# An antibody against pyridoxamine 5'-phosphate oxidase

Let's begin with the surface the binder covers. Our target is pyridoxamine 5'-phosphate oxidase from Actinomycetota, and this patch of it brings together beta strands, stretches of helix and the loops beside them.

Here is the target: MATWAEFADAEPDLAAFARERMAGRIVYLATLRLDGGPRVHPVSPWLAAGLLCVSFRDTSPMLREVGRDPRYAFHTAQPWDDHTGDHGEFMARGSLEELAPSHPAVVARPSQTAYGLVHYACSVAEAVATEYTDEEMPVRRRWTAPPSA

And here is the starting binder, an antibody Fv: VH: QVQLVQSGAEVKKPGSSVKVSCKASGGTSNSLVVSWVRQAPGQGLEWMGGIIANLDIINYAQKFQGRVTITADESTSTAYMELSSLRSEDTAVYYCARLVEITDPKDGFYYLATLIWGQGTTVTVSS VL: QSALTQPASVSASPGQSITISCTGTSSDVRLLEFLSWYQQHPGKAPKLLIFDVSNRASGVSHRFSGSKSGNTASLTISGLQAEDEADYYCSSLADAATLVFGTGTKVTVL

Predicted complex (target, then binder):
């Protein structure tokens, strides 16, 4: 697993592509229910202190679910809007790591994001960009975090 | 641009207390998050403690536990540090350092946190 | 209390490059994720040079750069000038209410 910063250092163009797809937008984050079935959440991720962060209400059942199995995957919302010209999508998978309320990444956001929320860092195991061009086939770029030693 | 202004220099007798203030001037969007750091003559930077005012989280370095009290007033954007039972070895410059959010100017998606520092307050403890 | 170790001193001639290391303990590599570098001239408050490992603060010369490899962060000063003679500290946020400082490095310009 890698932090977002480690991913971005290894693949700066891929990370820039991802930021363009996520800034000001929701993404769809998948987690595992206690029974092993999928659950999907719309989230608004942000970058702080080298971490890609997401938050959930502290009453969400996913807190217990992530505590049992922290695996996640997310996918950007498909661009629909032609006037921006952004053609493509980004996805990642990895693990969610809970952040303390005092974590610098958490307190770097405006205070309204801290009320009744639990915050996680998205560690990256794999990242994939798919770029649509006027060409017949999309261009894919893939990065996989180095195996842990 | 945000500036931190600390209270003026103090000369104190051993056994007394000192209270140093640290006020932010200029706008900030973050809660009041302040650390206190001192530097004795010819020595390095020594963390004393810190506070996250809106979460009521206060941490003290073990060395100062029981002698230091850190408080904050969010309405005035002011943090305070009080050190009691002063000794001559407490002679130092005392700094406040405030955590501030920096948004990456390239986009509003990337948030950085860093410290800005007050000008320092010299405390001299002598008999 | 310091979990970040720096060399006590480094010296070089004007125009040369120097590198100052800041090494965390092997048990807490997270300290290097939120690492900053400060310059301090005598009688003055510390001045931020680098934040979040490699980001240069506003108005800081491009002669200063930061990097990280393994359990060691590095500050590099290229094209050394007389005004660079100062003390340099690395610092990390263990959390927003807790700072960790490096032991400090005195840079002497020969």

Every structure and every effect on binding here is computed rather than measured. I call binder residues heavy or light, and all others belong to the target. Numbering runs sequentially along each chain, and each variant is built from, and compared with, the best design so far.

## Around target P104 and V107

Let's talk about heavy L99->F with light D52->G. The pair is predicted to help binding greatly, and both carry forward. The starting design has no reliable placement on the target, whereas this variant settles with heavy F99, in CDR-H3, against V107. Light G52, in CDR-L2, makes no lasting contact. A broad ring meeting a hydrophobic side chain is the tempting explanation, but the two substitutions aren't tested apart.

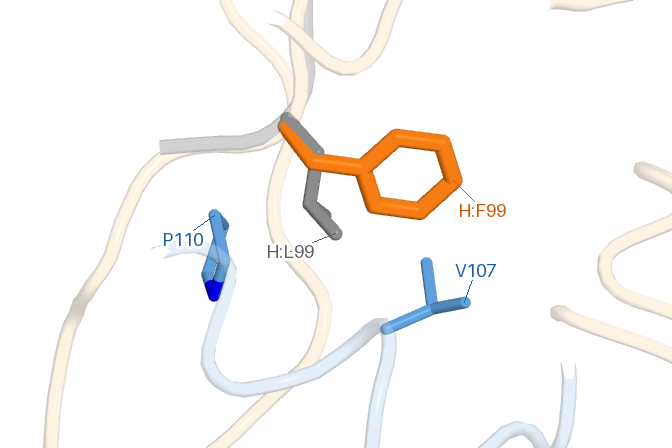
Heavy L99->F near target V107 and P110, with the old binder laid onto the new pose, the old side chain gray, the new one orange and target residues blue. Here and below, any dashes link polar atoms that lie close in one sampled model; only those that persist from model to model count as bonds in the text.

I'd call heavy L112->D with light L93->F a predicted winner, and both stay. Heavy 112, in CDR-H3, only grazes A108 before and after. In CDR-L3, light L93 touches P104 and V107, while the phenylalanine touches just P104. Elsewhere, heavy F99 reaches P104, heavy L55 meets P101, and heavy N54 hydrogen-bonds to the T113 backbone, as heavy S31, I52 and E101 leave P110, T113 and R109, respectively. Aromatic rings sit well against proline, so the gain may reflect a better fit around P104.

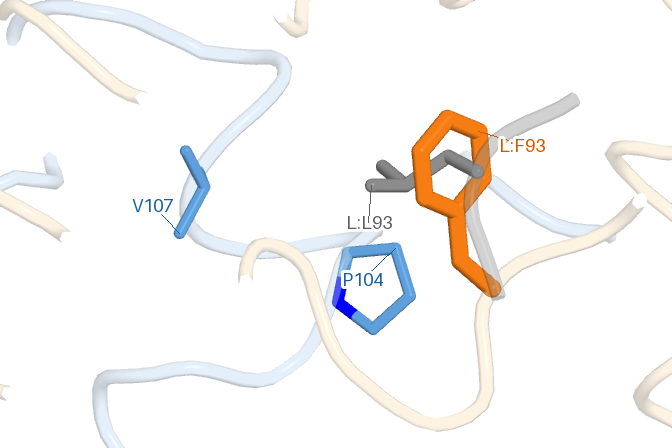
Light L93->F beside target P104 and V107.

Light D95->S with light A96->V makes predicted binding much weaker. Beforehand, these CDR-L3 residues both engage S102: light D95 rests against it, and light A96 forms a backbone hydrogen bond with it while touching V107. Afterward, the binder can't be placed with confidence. Perhaps a branched valine crowds that close backbone approach, though losing the aspartate could matter too.

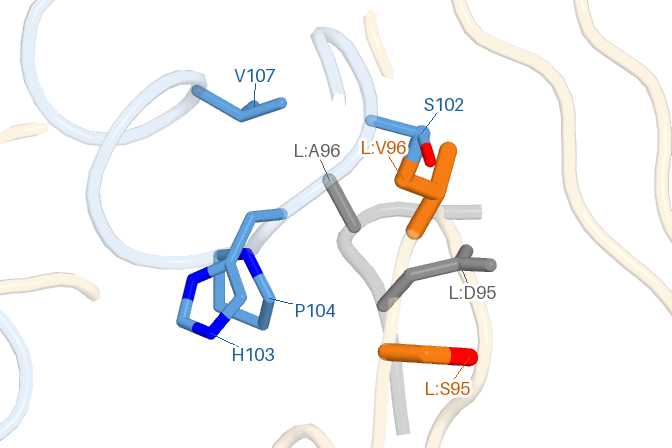
Light A96->V and light D95->S with target S102, H103, P104 and V107.

## The strand at target L47 and the surface beside it

Heavy Y111->F with light F34->V on this target: a probable impairment, by the prediction. Heavy Y111, in CDR-H3, lies against W46, A108 and R109, hydrogen-bonds to R109, and pairs its backbone with that of L47. Phenylalanine keeps the pairing but loses A108 and the bond to R109. In CDR-L1, light F34 spans A48, A49, P104 and A108, whereas valine reaches only A49. Light E33 also leaves A49. A new salt bridge from heavy D104 to R19 apparently can't make up for the thinner coverage.

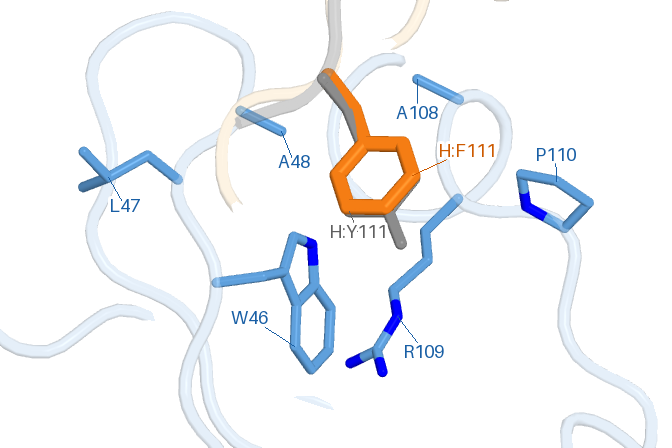
Heavy Y111->F among target W46, L47, A108 and R109.

Carrying heavy V33->I and heavy F99->S, the binder is predicted to be badly impaired. In the best design so far, heavy V33 of CDR-H1 just brushes V107, while heavy F99 covers P104, V107 and A108. The variant has no dependable pose. I suspect a small, polar serine leaves that hydrophobic patch bare, although the larger isoleucine may contribute.

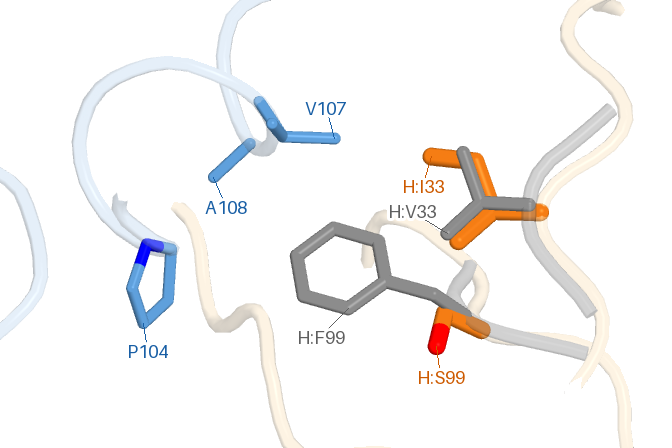
Heavy F99->S and heavy V33->I near target P104, V107 and A108, with the variant laid onto the earlier design's pose.

The expected effect of heavy N30->I with heavy I57->L is that binding gets much weaker. Heavy 30, in CDR-H1, has no stable contact either way. Heavy 57, in CDR-H2, goes from skimming P101 and S102 to skimming only S102. Light E33 loses G50, while light F34 gains A105 and heavy D104 forms a salt bridge with R19. These small shifts don't explain so large a drop.

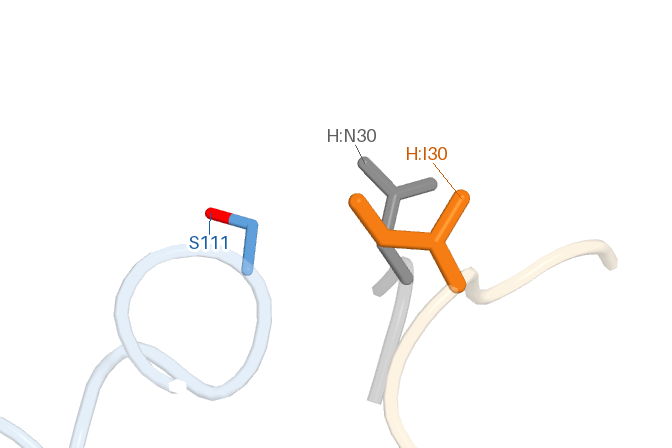
Heavy N30->I near target S111, with the old binder laid onto the new pose.

Let's talk about heavy Y111->T with light F34->Y. Together they hurt modelled binding severely. The threonine keeps the backbone bond to L47 and the contact with A108, but gives up W46 and R109. Light Y34 still covers A48, A49 and P104, loses A108, and adds a hydrogen bond to the A49 backbone. Heavy N54 also lets go of T113. Either the missing ring or the added hydroxyl could be responsible; this variant alone can't say.

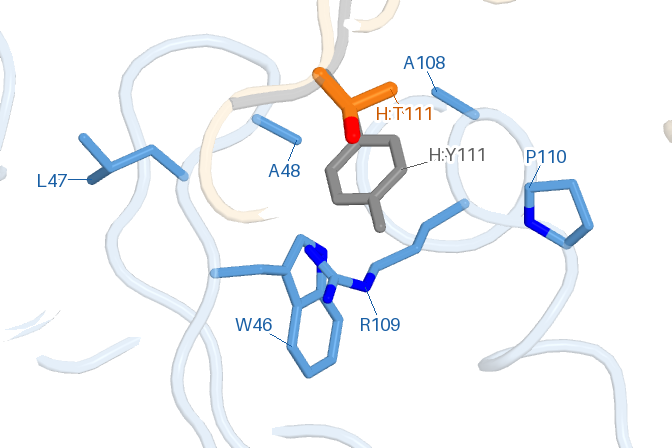
Heavy Y111->T with target W46, L47, A108 and R109.

I'd call heavy F99->L with light A96->L a loser for predicted binding, by a wide margin. No trustworthy pose remains. One leucine replaces the ring over P104, V107 and A108, and the other adds bulk where light A96 meets the S102 backbone. Either could plausibly unseat the binder.

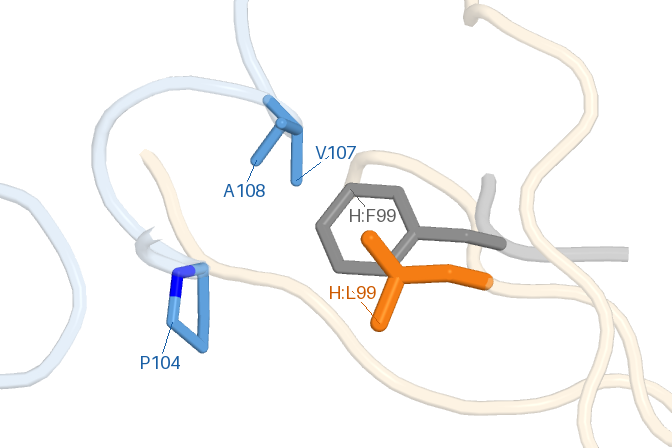
Heavy F99->L beside target P104, V107 and A108.

Heavy G108->P with heavy Y111->T makes computed binding stronger, and both carry forward. Heavy G108 grazes R109, while the proline has no steady partner. Heavy T111 surrenders the tyrosine's contacts with W46, A108 and R109, but now pairs its backbone with both L47 and A49 and makes a further hydrogen bond to the L47 backbone. Heavy Y110 and D112 gain A49, and light R30 forms a salt bridge with E97. Meanwhile heavy N54 leaves T113, heavy Y110 leaves R19, and light E33 leaves A49.

Threonine favors extended strands and proline stiffens loops, so together they may shape CDR-H3 to follow the target's strand. Remember, though, that this same threonine fares badly alongside light Y34. Its value may depend on the proline, or that tyrosine may be the trouble there.

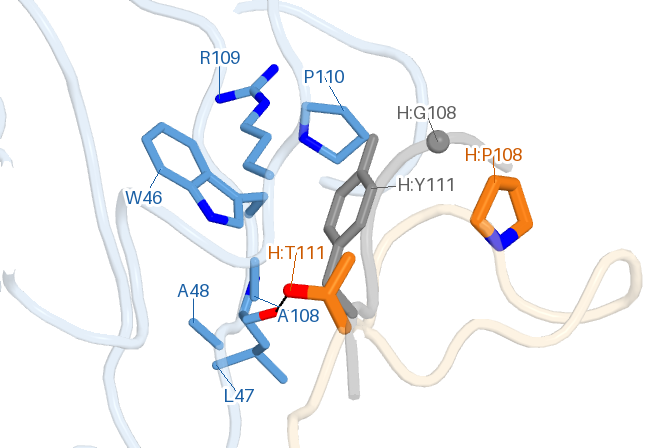
Heavy Y111->T and heavy G108->P with target W46, L47, A48, A108 and R109.

## The loop at target S102 and the patches at A49 and M22

Heavy L55->N with light D95->M on this target: a probable impairment, predicted to be large. Heavy L55, in CDR-H2, leans on P101, and the polar asparagine loses that contact. Light M95 still touches S102 but lacks the aspartate's charge. The lost hydrophobic contact is the visible suspect, though it isn't isolated.

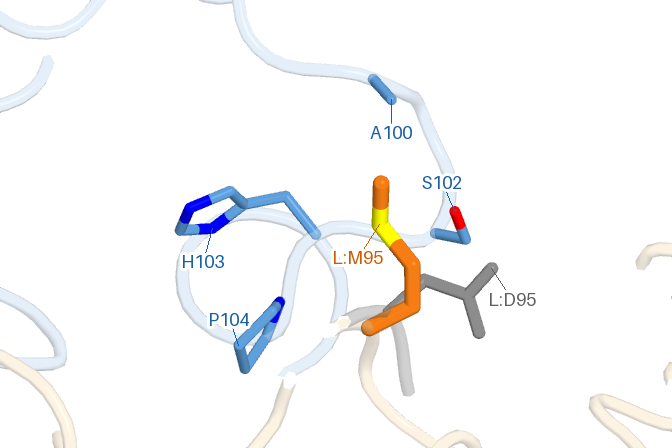
Light D95->M near target A100, S102, H103 and P104.

Carrying light F34->L and light D95->A, the binder is greatly impaired in modelled binding. Light F34 now spans A48, A49, P104 and A105, and leucine retains only A49 and P104. Light A95 still meets S102. Heavy T111 gains A108 but loses its backbone pairing with A49 and its extra bond to L47, and heavy Y110 slips off A49. So the light-chain ring may also help hold CDR-H3 along the strand.

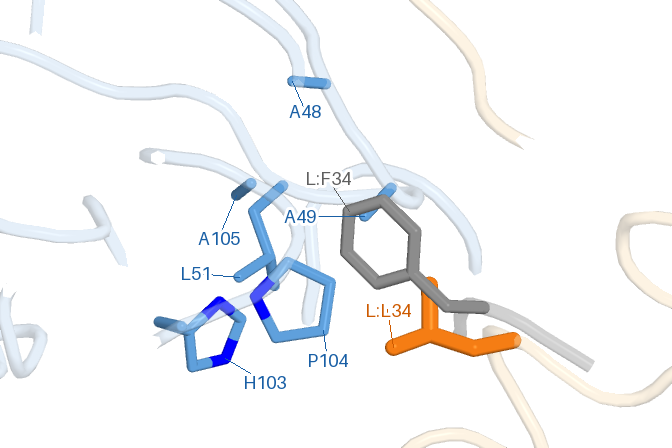
Light F34->L among target A48, A49, P104 and A105.

The expected effect of heavy F109->Y with light A96->G is that binding gets far weaker. Heavy F109, in CDR-H3, nestles among R19, M22, A23, P45, W46 and L47, pairing its backbone with L47. The variant finds no reliable placement. An added hydroxyl may not suit that largely nonpolar pocket, while glycine removes the methyl group facing V107 and may loosen the backbone at S102.

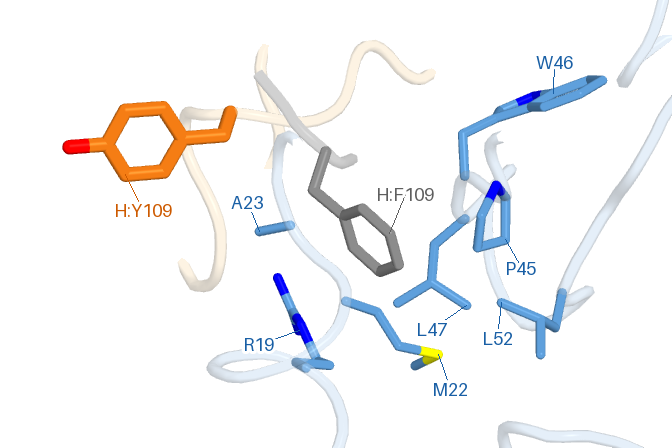
Heavy F109->Y among target R19, M22, A23, P45, W46 and L47, with the variant laid onto the earlier design's pose.

Let's talk about light F34->W with light D95->E. The pair is predicted to hurt binding. Tryptophan covers the same residues as phenylalanine, and glutamate keeps S102 and even adds a hydrogen bond to it. Heavy P108 gains a backbone hydrogen bond to R109, and heavy T111 reaches A108. But heavy T111 loses its extra bond to L47, heavy D112 leaves A49, and light E33 leaves L51. My inference is that the larger ring nudges its neighbors off the strand.

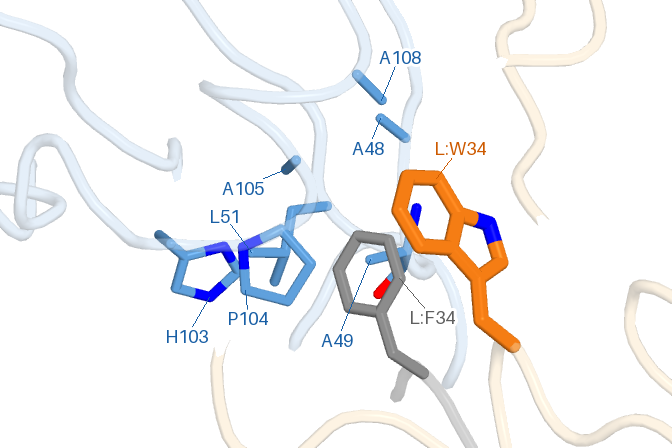
Light F34->W with target A48, A49, L51, P104 and A105.

I'd call heavy F99->L with light A96->L, now tried on the updated CDR-H3, a big predicted loser once more. Again the binder has no secure pose. The added strand pairing seems unable to compensate for disturbing the ring over P104, V107 and A108 together with the alanine at S102.

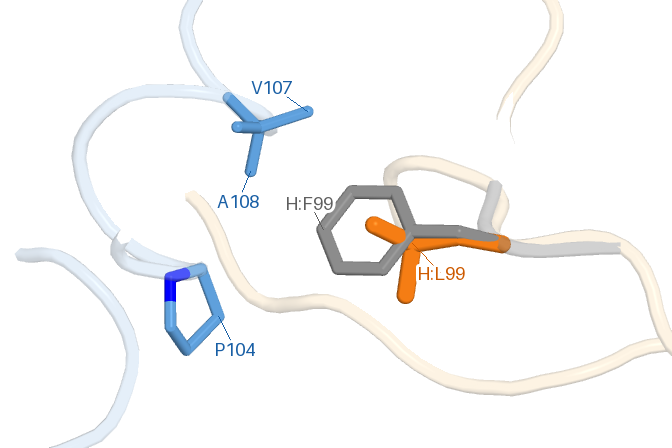
Heavy F99->L next to target P104, V107 and A108.

## The whole interface

The best design overall carries heavy L99->F, G108->P, Y111->T and L112->D, with light D52->G and L93->F. It is predicted to bind far better than the start, through a confidently modelled interface.

Here is its sequence: VH: QVQLVQSGAEVKKPGSSVKVSCKASGGTSNSLVVSWVRQAPGQGLEWMGGIIANLDIINYAQKFQGRVTITADESTSTAYMELSSLRSEDTAVYYCARFVEITDPKDPFYTDATLIWGQGTTVTVSS VL: QSALTQPASVSASPGQSITISCTGTSSDVRLLEFLSWYQQHPGKAPKLLIFGVSNRASGVSHRFSGSKSGNTASLTISGLQAEDEADYYCSSFADAATLVFGTGTKVTVL

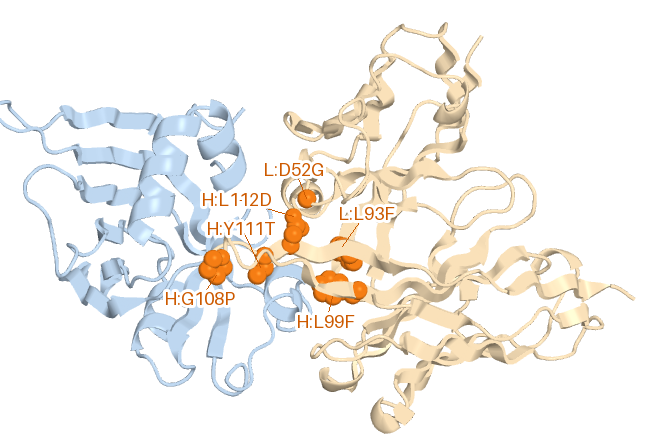
The whole final complex, with the target pale blue, the binder pale orange and side chains that differ from the start as orange spheres.

So what does this target want? Since the substitutions come in pairs, each preference is an inference. The predictions favor phenylalanine on its nonpolar patches: heavy 99 over P104, V107 and A108, light 93 against P104, light 34 bridging A49 and P104, and heavy 109 in the pocket by M22. They favor backbone pairing along L47 and A49, with threonine at heavy 111 accompanied by proline at heavy 108. Around P101 and S102, they favor leucine at heavy 55, aspartate at light 95 and a compact alanine at light 96. Charged residues complete the interface, with heavy D107 meeting R19 and light R30 meeting E97.

The predictions argue against shrinking heavy 99, resizing light 34 or light 96, and adding a hydroxyl to light 34 or heavy 109. Above all, they favor side chains that fit closely enough to let the backbones pair.